The target is a monooxygenase from Acetobacteraceae: MADGPVVIFVDFANHDFSAERTEALKPMAEEIGRAPGFLWKIWTEDRQAGRAGGVYLFSSRALAETYVEAHRLRLAKRGVHEMVAEYRSINATLSAINHAPVGQLPSGQ

The starting binder is a nanobody, numbered sequentially along its chain: QVQLVESGGGLVQAGGSLRLSCAASGFTVGKDSIYWYRQAPGKEREWVAAILLILHKPEYADSVKGRFTISRDNAKNTVYLQMNSLKPEDTAVYYCYVSLRQVYWGQGTQVTVSA

Backbone model:
Amino acid sequence: MADGPVVIFVDFANHDFSAERTEALKPMAEEIGRAPGFLWKIWTEDRQAGRAGGVYLFSSRALAETYVEAHRLRLAKRGVHEMVAEYRSINATLSAINHAPVGQLPSGQ
Amino acid sequence: QVQLVESGGGLVQAGGSLRLSCAASGFTVGKDSIYWYRQAPGKEREWVAAILLILHKPEYADSVKGRFTISRDNAKNTVYLQMNSLKPEDTAVYYCYVSLRQVYWGQGTQVTVSA
């Protein structure tokens, strides 16, 4: 089974976009960075829709799934109930043309 | 299609017990994490318990630890919430919940705990 890097999209309701919320989340951001398989995360917000979330790169699907289960529970304990997560594999050839920060993936080159 | 149906709610005196059931169809209970939530009148929906697939560990909100037990029966494709030592503050509509490609909620079952 070829378990190359995977991208995760996470999305949930959020109504606090204050600088105080950002400061309060810094310890969680540090903890997330220590998750097995974690490579990077872009924290995302949509103030108009009242949504927050992230785009992540993980080294494998299995490690990403473990993270998502733990993160959903962590958010549930904080009152966030409808965390949605989607997984996508990466087109290495096209991503390399645009210099995406996903590293060099195996290809038939 | 995915469907969750809660049952087993009712009226019970403080200190009593109830067992809630969440019968699932359209997915396999043993292959995903399933959560119980509750919503008391005038309050926001809050998480109560979860039975996790990967971590293989039940988890509970602090307010119910030691009193509630989540379990599943894969043969019946059903998840249970055993609620012991019930208190008036446990009065709520109880929902089961799963997140697959999208979020699914059951329609809820009412639990009323009289003083």

All structures here are computed, and every change in binding is a model's prediction rather than a measurement.

## Asparagine at 54

Is I54->N in the binder favourable for binding? It is predicted to be unfavourable, so the starting design remains our reference. In CDR2, I54 lies against the target's helical E65, T66 and E69, and its backbone hydrogen-bonds to E69. With asparagine, the model cannot place the binder reliably, perhaps because a small polar group covers this helix poorly.

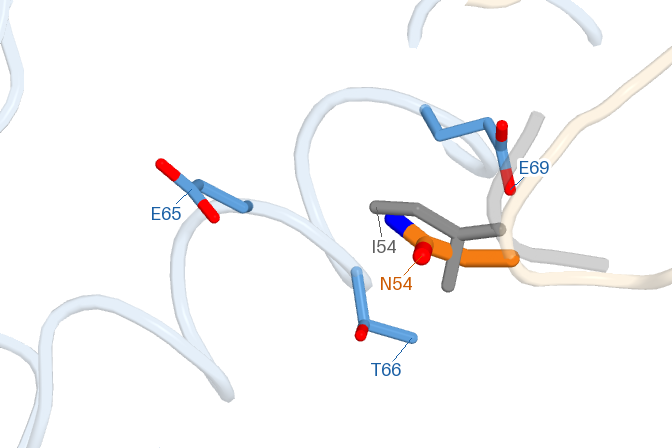
I54->N beside target E65, T66 and E69, with the old side chain gray, the new one orange and the target blue. The close-ups each come from a single predicted structure, whose polar contacts are dashed; a bond that most other predictions lack is treated as absent in the text.

## CDR2 and CDR3 together

What should we expect from I54->L/S99->A/R101->K? Probably improved binding, and this design becomes the reference. L54 keeps isoleucine's contacts. In CDR3, A99 still rests against target R72 but gives up serine's hydrogen bonds to R72 and the backbone of target M83. Neither residue at 101 makes lasting contact. Those hydrogen bonds appear dispensable, but we cannot credit any one substitution.

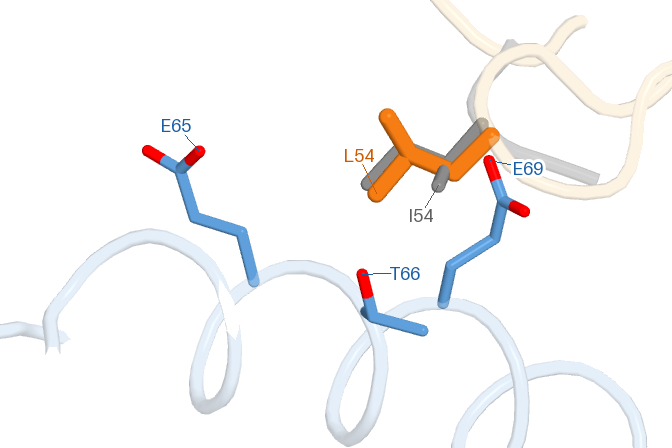
I54->L beside target E65, T66 and E69.

## Positions 52, 54 and 97

Does L52->N/L54->G/Y97->H impair binding? Yes, severely, according to the prediction. In the reference, L52 and L54 both lean on target E69, while Y97 in CDR3 touches target H81 and hydrogen-bonds to its backbone. The variant has no dependable binding arrangement. Losing so much nonpolar surface may be responsible, though the substitutions cannot be separated here.

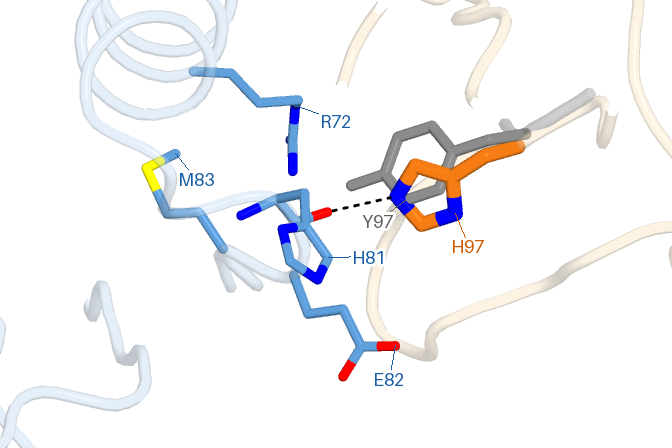
Y97->H with target R72, H81, E82 and M83.

## An isomer at 52

How does L52->I affect affinity? Predicted affinity falls sharply. The CDR2 leucine sits against target E69, whereas isoleucine leaves the complex uncertain. The two are equal in size and similarly hydrophobic, but isoleucine branches closer to the backbone, so shape seems to matter here.

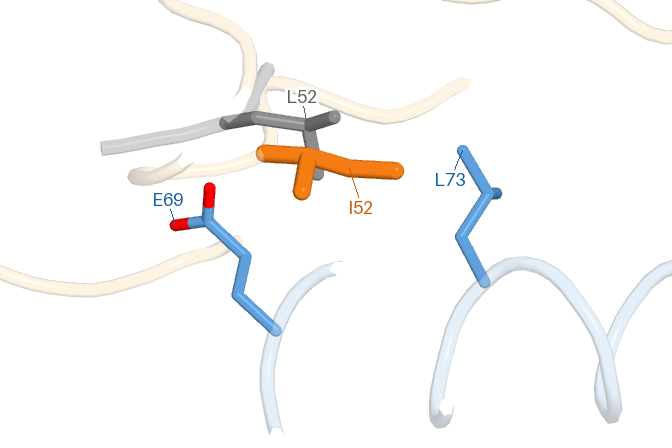
L52->I, laid onto the earlier design's pose, with target E69 and L73.

## An amide in CDR3

If V103->N were the only difference from the reference, would binding stay the same? No, it is predicted to increase, and we carry N103 forward. Both side chains lie against E82, in a target loop. An amide may suit that charged neighbour better than valine does, but no new hydrogen bond appears to explain the gain.

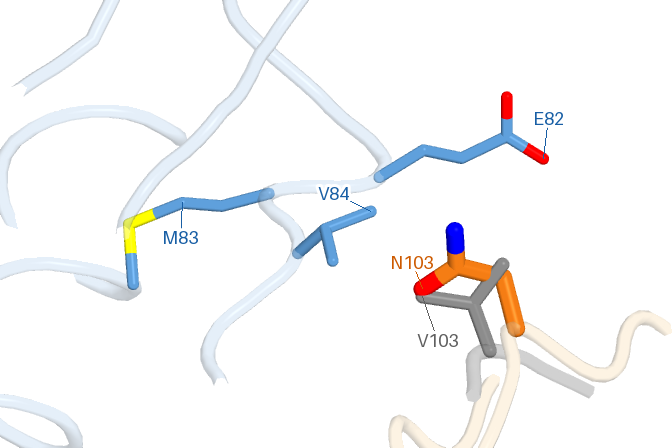
V103->N near target E82, M83 and V84.

## Revisiting asparagine at 54

Is L54->N favourable in this new background? The prediction is unfavourable. L54 currently touches target E65 and E69; asparagine touches T66 and E69 and retains the backbone hydrogen bond. Asparagine has now fallen short of both isoleucine and leucine, suggesting a preference for a larger hydrophobic group, which can cover the carbon stems of the glutamates.

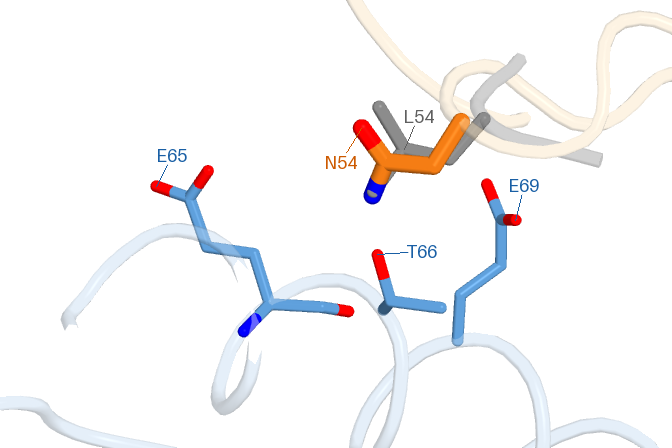
L54->N beside target E65, T66 and E69.

## The ring at 35

What outcome do you expect from Y35->L? Probably diminished binding. This CDR1 tyrosine rests on R72 of the target helix, while leucine loses that contact and only grazes target A76. An aromatic ring makes a good partner for arginine, and leucine likely lacks both the reach and the flat face.

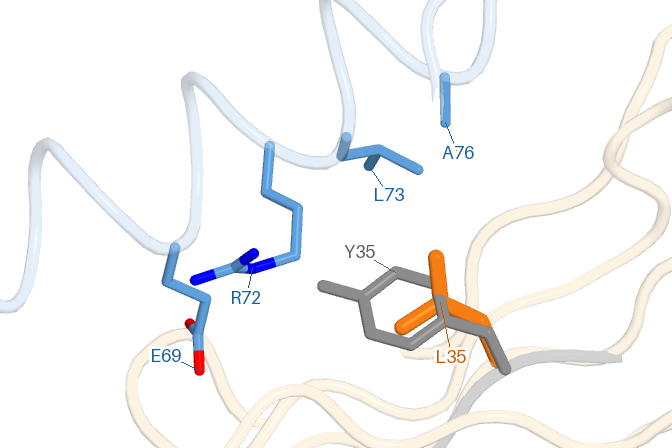
Y35->L with target E69, R72, L73 and A76.

## A hydroxyl at 54

Does L54->S impair binding? Yes, modelled binding weakens. Serine keeps the backbone hydrogen bond to target E69 and adds another through its hydroxyl. However, leucine's packing against E65 and E69 disappears, as does the bond from the binder's L55 backbone to E69. The new polar contact apparently cannot repay those losses.

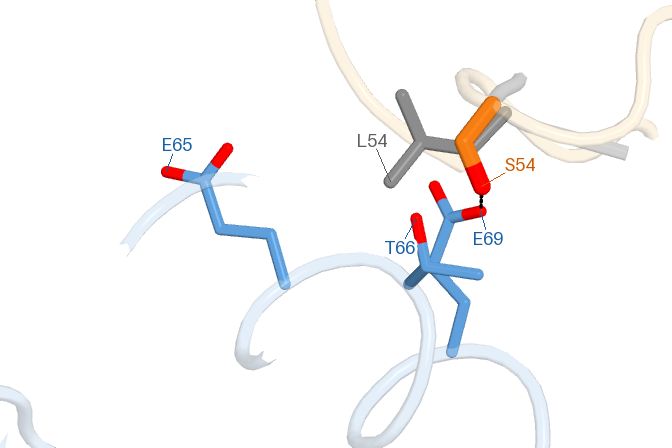
L54->S beside target E65, T66 and E69.

## Positions 33, 35 and 59

What does S33->G/Y35->I/E59->Y do to affinity? The computed affinity drops steeply. In the reference, CDR1's S33 hydrogen-bonds to target E69, Y35 meets target R72, and CDR2's E59 lies against target L73. The model finds no convincing fit for the variant. Removing the ring at 35 has hurt before, but any of these substitutions could contribute.

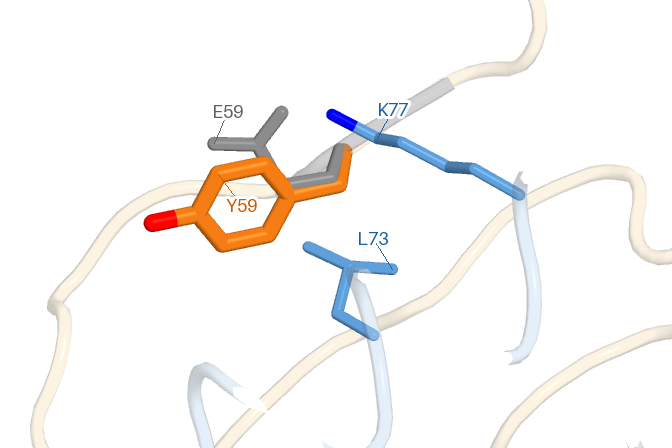
E59->Y, laid onto the earlier design's pose, with target L73 and K77.

## Positions 54, 59 and 103

With L54->R/E59->Q/N103->Y, would binding stay the same? No, it is expected to decrease greatly. Yet R54 keeps leucine's contacts, reaches target T66 and forms a salt bridge with target E65. Q59 still touches target L73, and Y103 extends from target E82 to V84. These contacts do not explain the loss, and they show that an added salt bridge guarantees nothing.

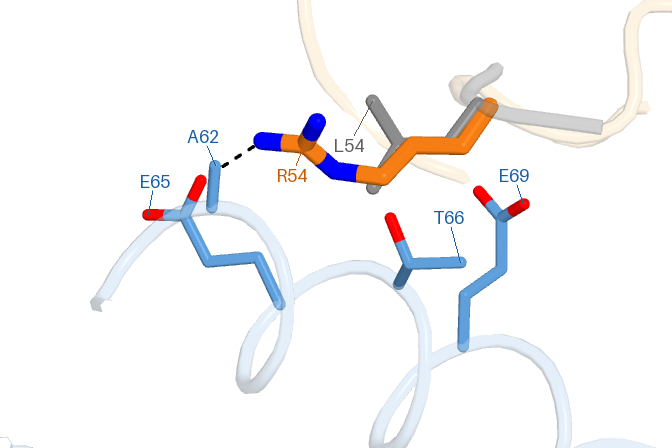
L54->R with target A62, E65, T66 and E69.

## Glycine at 54

Is L54->G favourable on its own? It is predicted to be strongly unfavourable, and the binder's placement becomes doubtful. Glycine offers no side chain to lay against target E65 and E69, and its flexibility may unsettle the backbone that bonds to E69. This substitution alone could have sunk the earlier design that contained it.

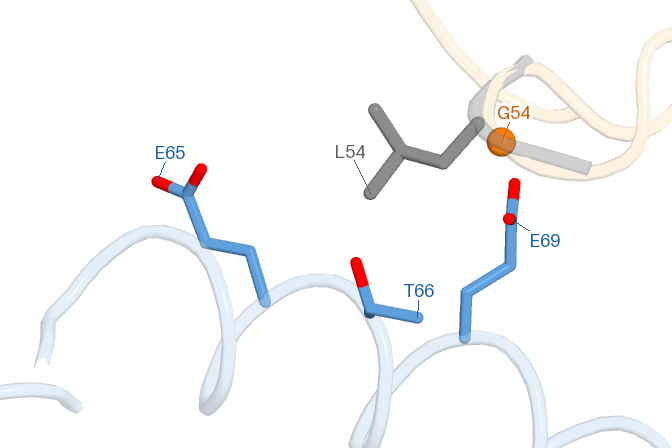
L54->G beside target E65, T66 and E69.

## A ring at 52

What should we expect from L52->Y? Probably much poorer binding. Leucine's contact with target E69 gives way to a complex the model cannot resolve with confidence. Since both an isomer and a larger ring fare badly, this spot seems to require something close to leucine's shape.

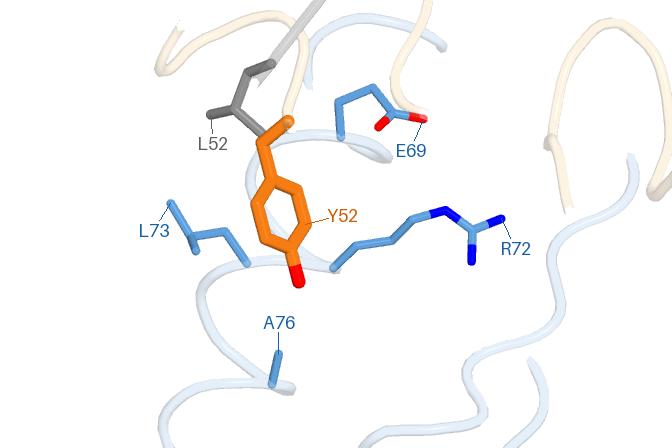
L52->Y with target E69, R72, L73 and A76.

## More bulk at 50

Does A50->I impair binding? Yes, the predicted loss is large. This CDR2 alanine only brushes target L73, so a bigger hydrophobic residue might seem a natural partner. Isoleucine, however, yields no trustworthy arrangement. There may simply be no room, either against the target or among the binder's own side chains.

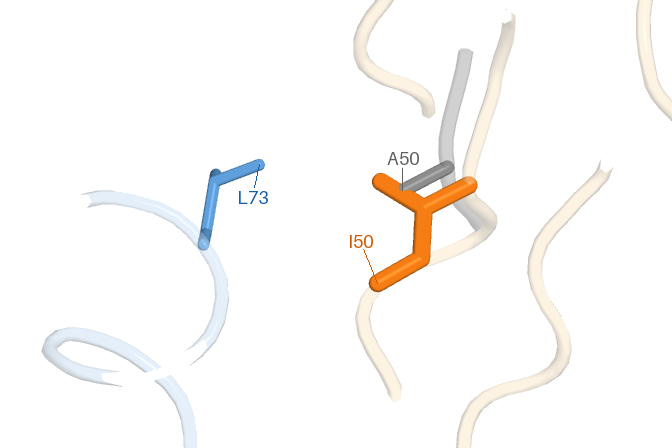
A50->I near target L73.

## The proline at 58

How does P58->K affect affinity? Predicted affinity increases, making this design the reference. Neither residue at this CDR2 position keeps contact with the target, but the binder's L55 now settles against target T66. The effect is plausibly indirect: removing proline's backbone constraint may let the loop seat itself better.

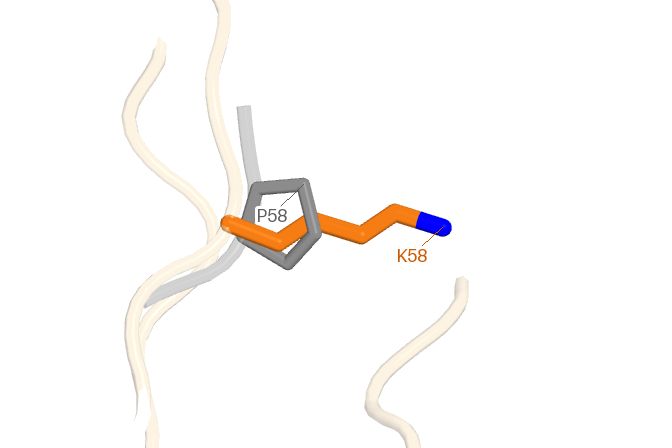
P58->K, with no target residue close enough to draw.

## The lysine at 57

If K57->T were the only difference, would binding stay the same? Yes, roughly, in the prediction, so we keep K57. Neither side chain engages the target steadily. The binder's L54 loses the contact with target T66 that it has in the current reference, apparently at little cost.

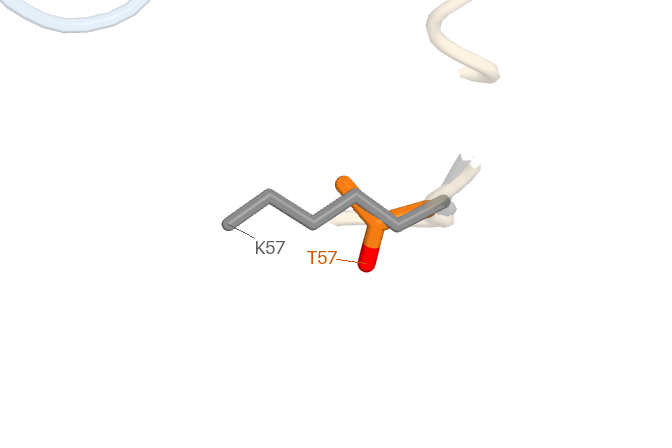
K57->T, with no target residue close enough to draw.

## The histidine at 56

Is H56->K favourable or unfavourable? Neither; it looks neutral in the model, and H56 stays. This CDR2 position has no persistent target contact before or after, which probably explains its tolerance.

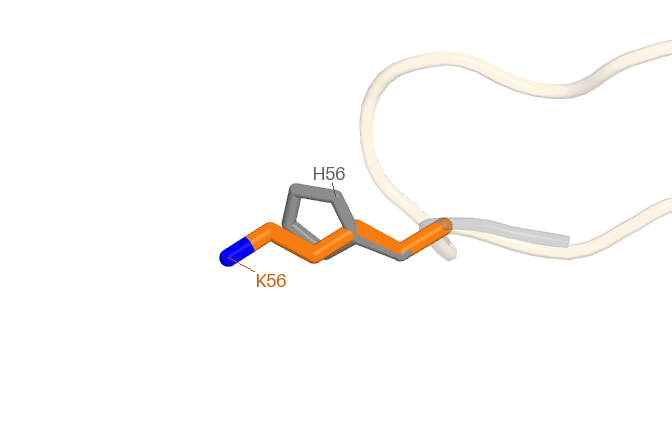
H56->K, with no target residue close enough to draw.

## A positive charge at 33

What outcome do you expect from S33->K? Probably greatly diminished binding. Serine hydrogen-bonds to target E69, while lysine merely lies against it without forming a salt bridge. Elsewhere in the binder, Y37 gains a hydrogen bond to target H81 and L55 gains contact with E69, but these do not compensate. A short hydrogen-bond donor seems to suit this position better than a long cation.

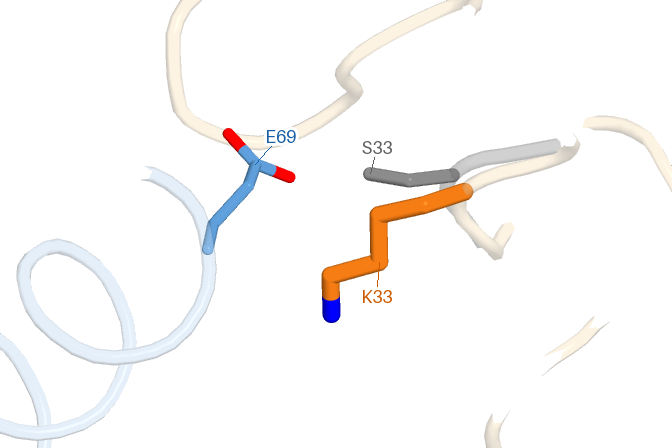
S33->K beside target E69.

## Arginine at 55

Does L55->R impair binding? Yes, predicted binding is far weaker. The CDR2 leucine covers target T66 and A70 while its backbone bonds to E69. With arginine, no clear binding mode emerges. A long, charged side chain is probably a poor match for this small, uncharged patch.

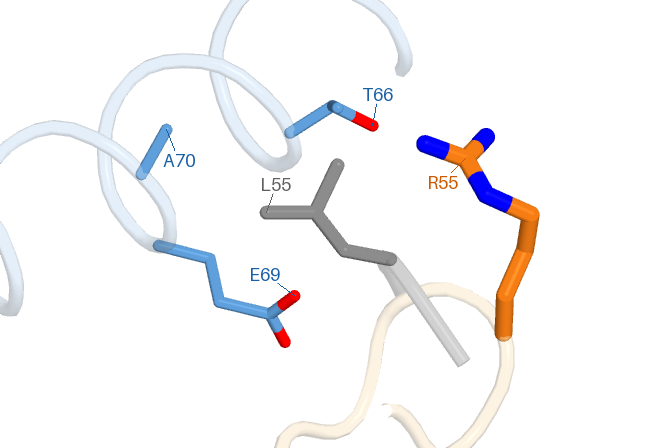
L55->R, laid onto the earlier design's pose, with target T66, E69 and A70.

## What the target wants

The best design overall carries I54->L/P58->K/S99->A/R101->K/V103->N. It is predicted to bind far better than the start, with moderate confidence in the modelled interface.

Its sequence is: QVQLVESGGGLVQAGGSLRLSCAASGFTVGKDSIYWYRQAPGKEREWVAAILLLLHKKEYADSVKGRFTISRDNAKNTVYLQMNSLKPEDTAVYYCYVALKQNYWGQGTQVTVSA

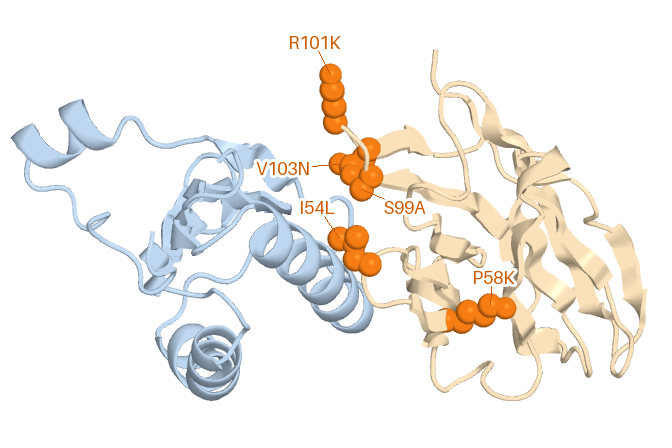
The final complex, with the target pale blue, the binder pale orange and side chains that differ from the start as orange spheres.

The predictions favour a binder built around target E69, which accepts hydrogen bonds from the binder's S33 and the backbone of residues 53 to 55. Around it, they favour leucine at 52, leucine or isoleucine at 54, and leucine at 55 to cover the helix. A small residue at 50, an aromatic ring at 35 against target R72, and asparagine over valine at 103 beside target E82 are also preferred. Lysine does better than proline at 58, while 56 and 57 tolerate the substitutions tried.

Other modelled contacts are not tested individually. The binder's framework W47 lies against target L73, A76 and K77, and its E59 forms a salt bridge with K77. Its Y37 and R45 meet target H81, and its W105 meets target E82.

The predictions argue against reshaping 52, placing glycine or small polar residues at 54, enlarging 50, or removing the ring at 35. They also disfavour lysine at 33 and arginine at 55: acidic as this helix is, it seems to reward close fit and hydrogen bonding to E69 more than added positive charge at the contact.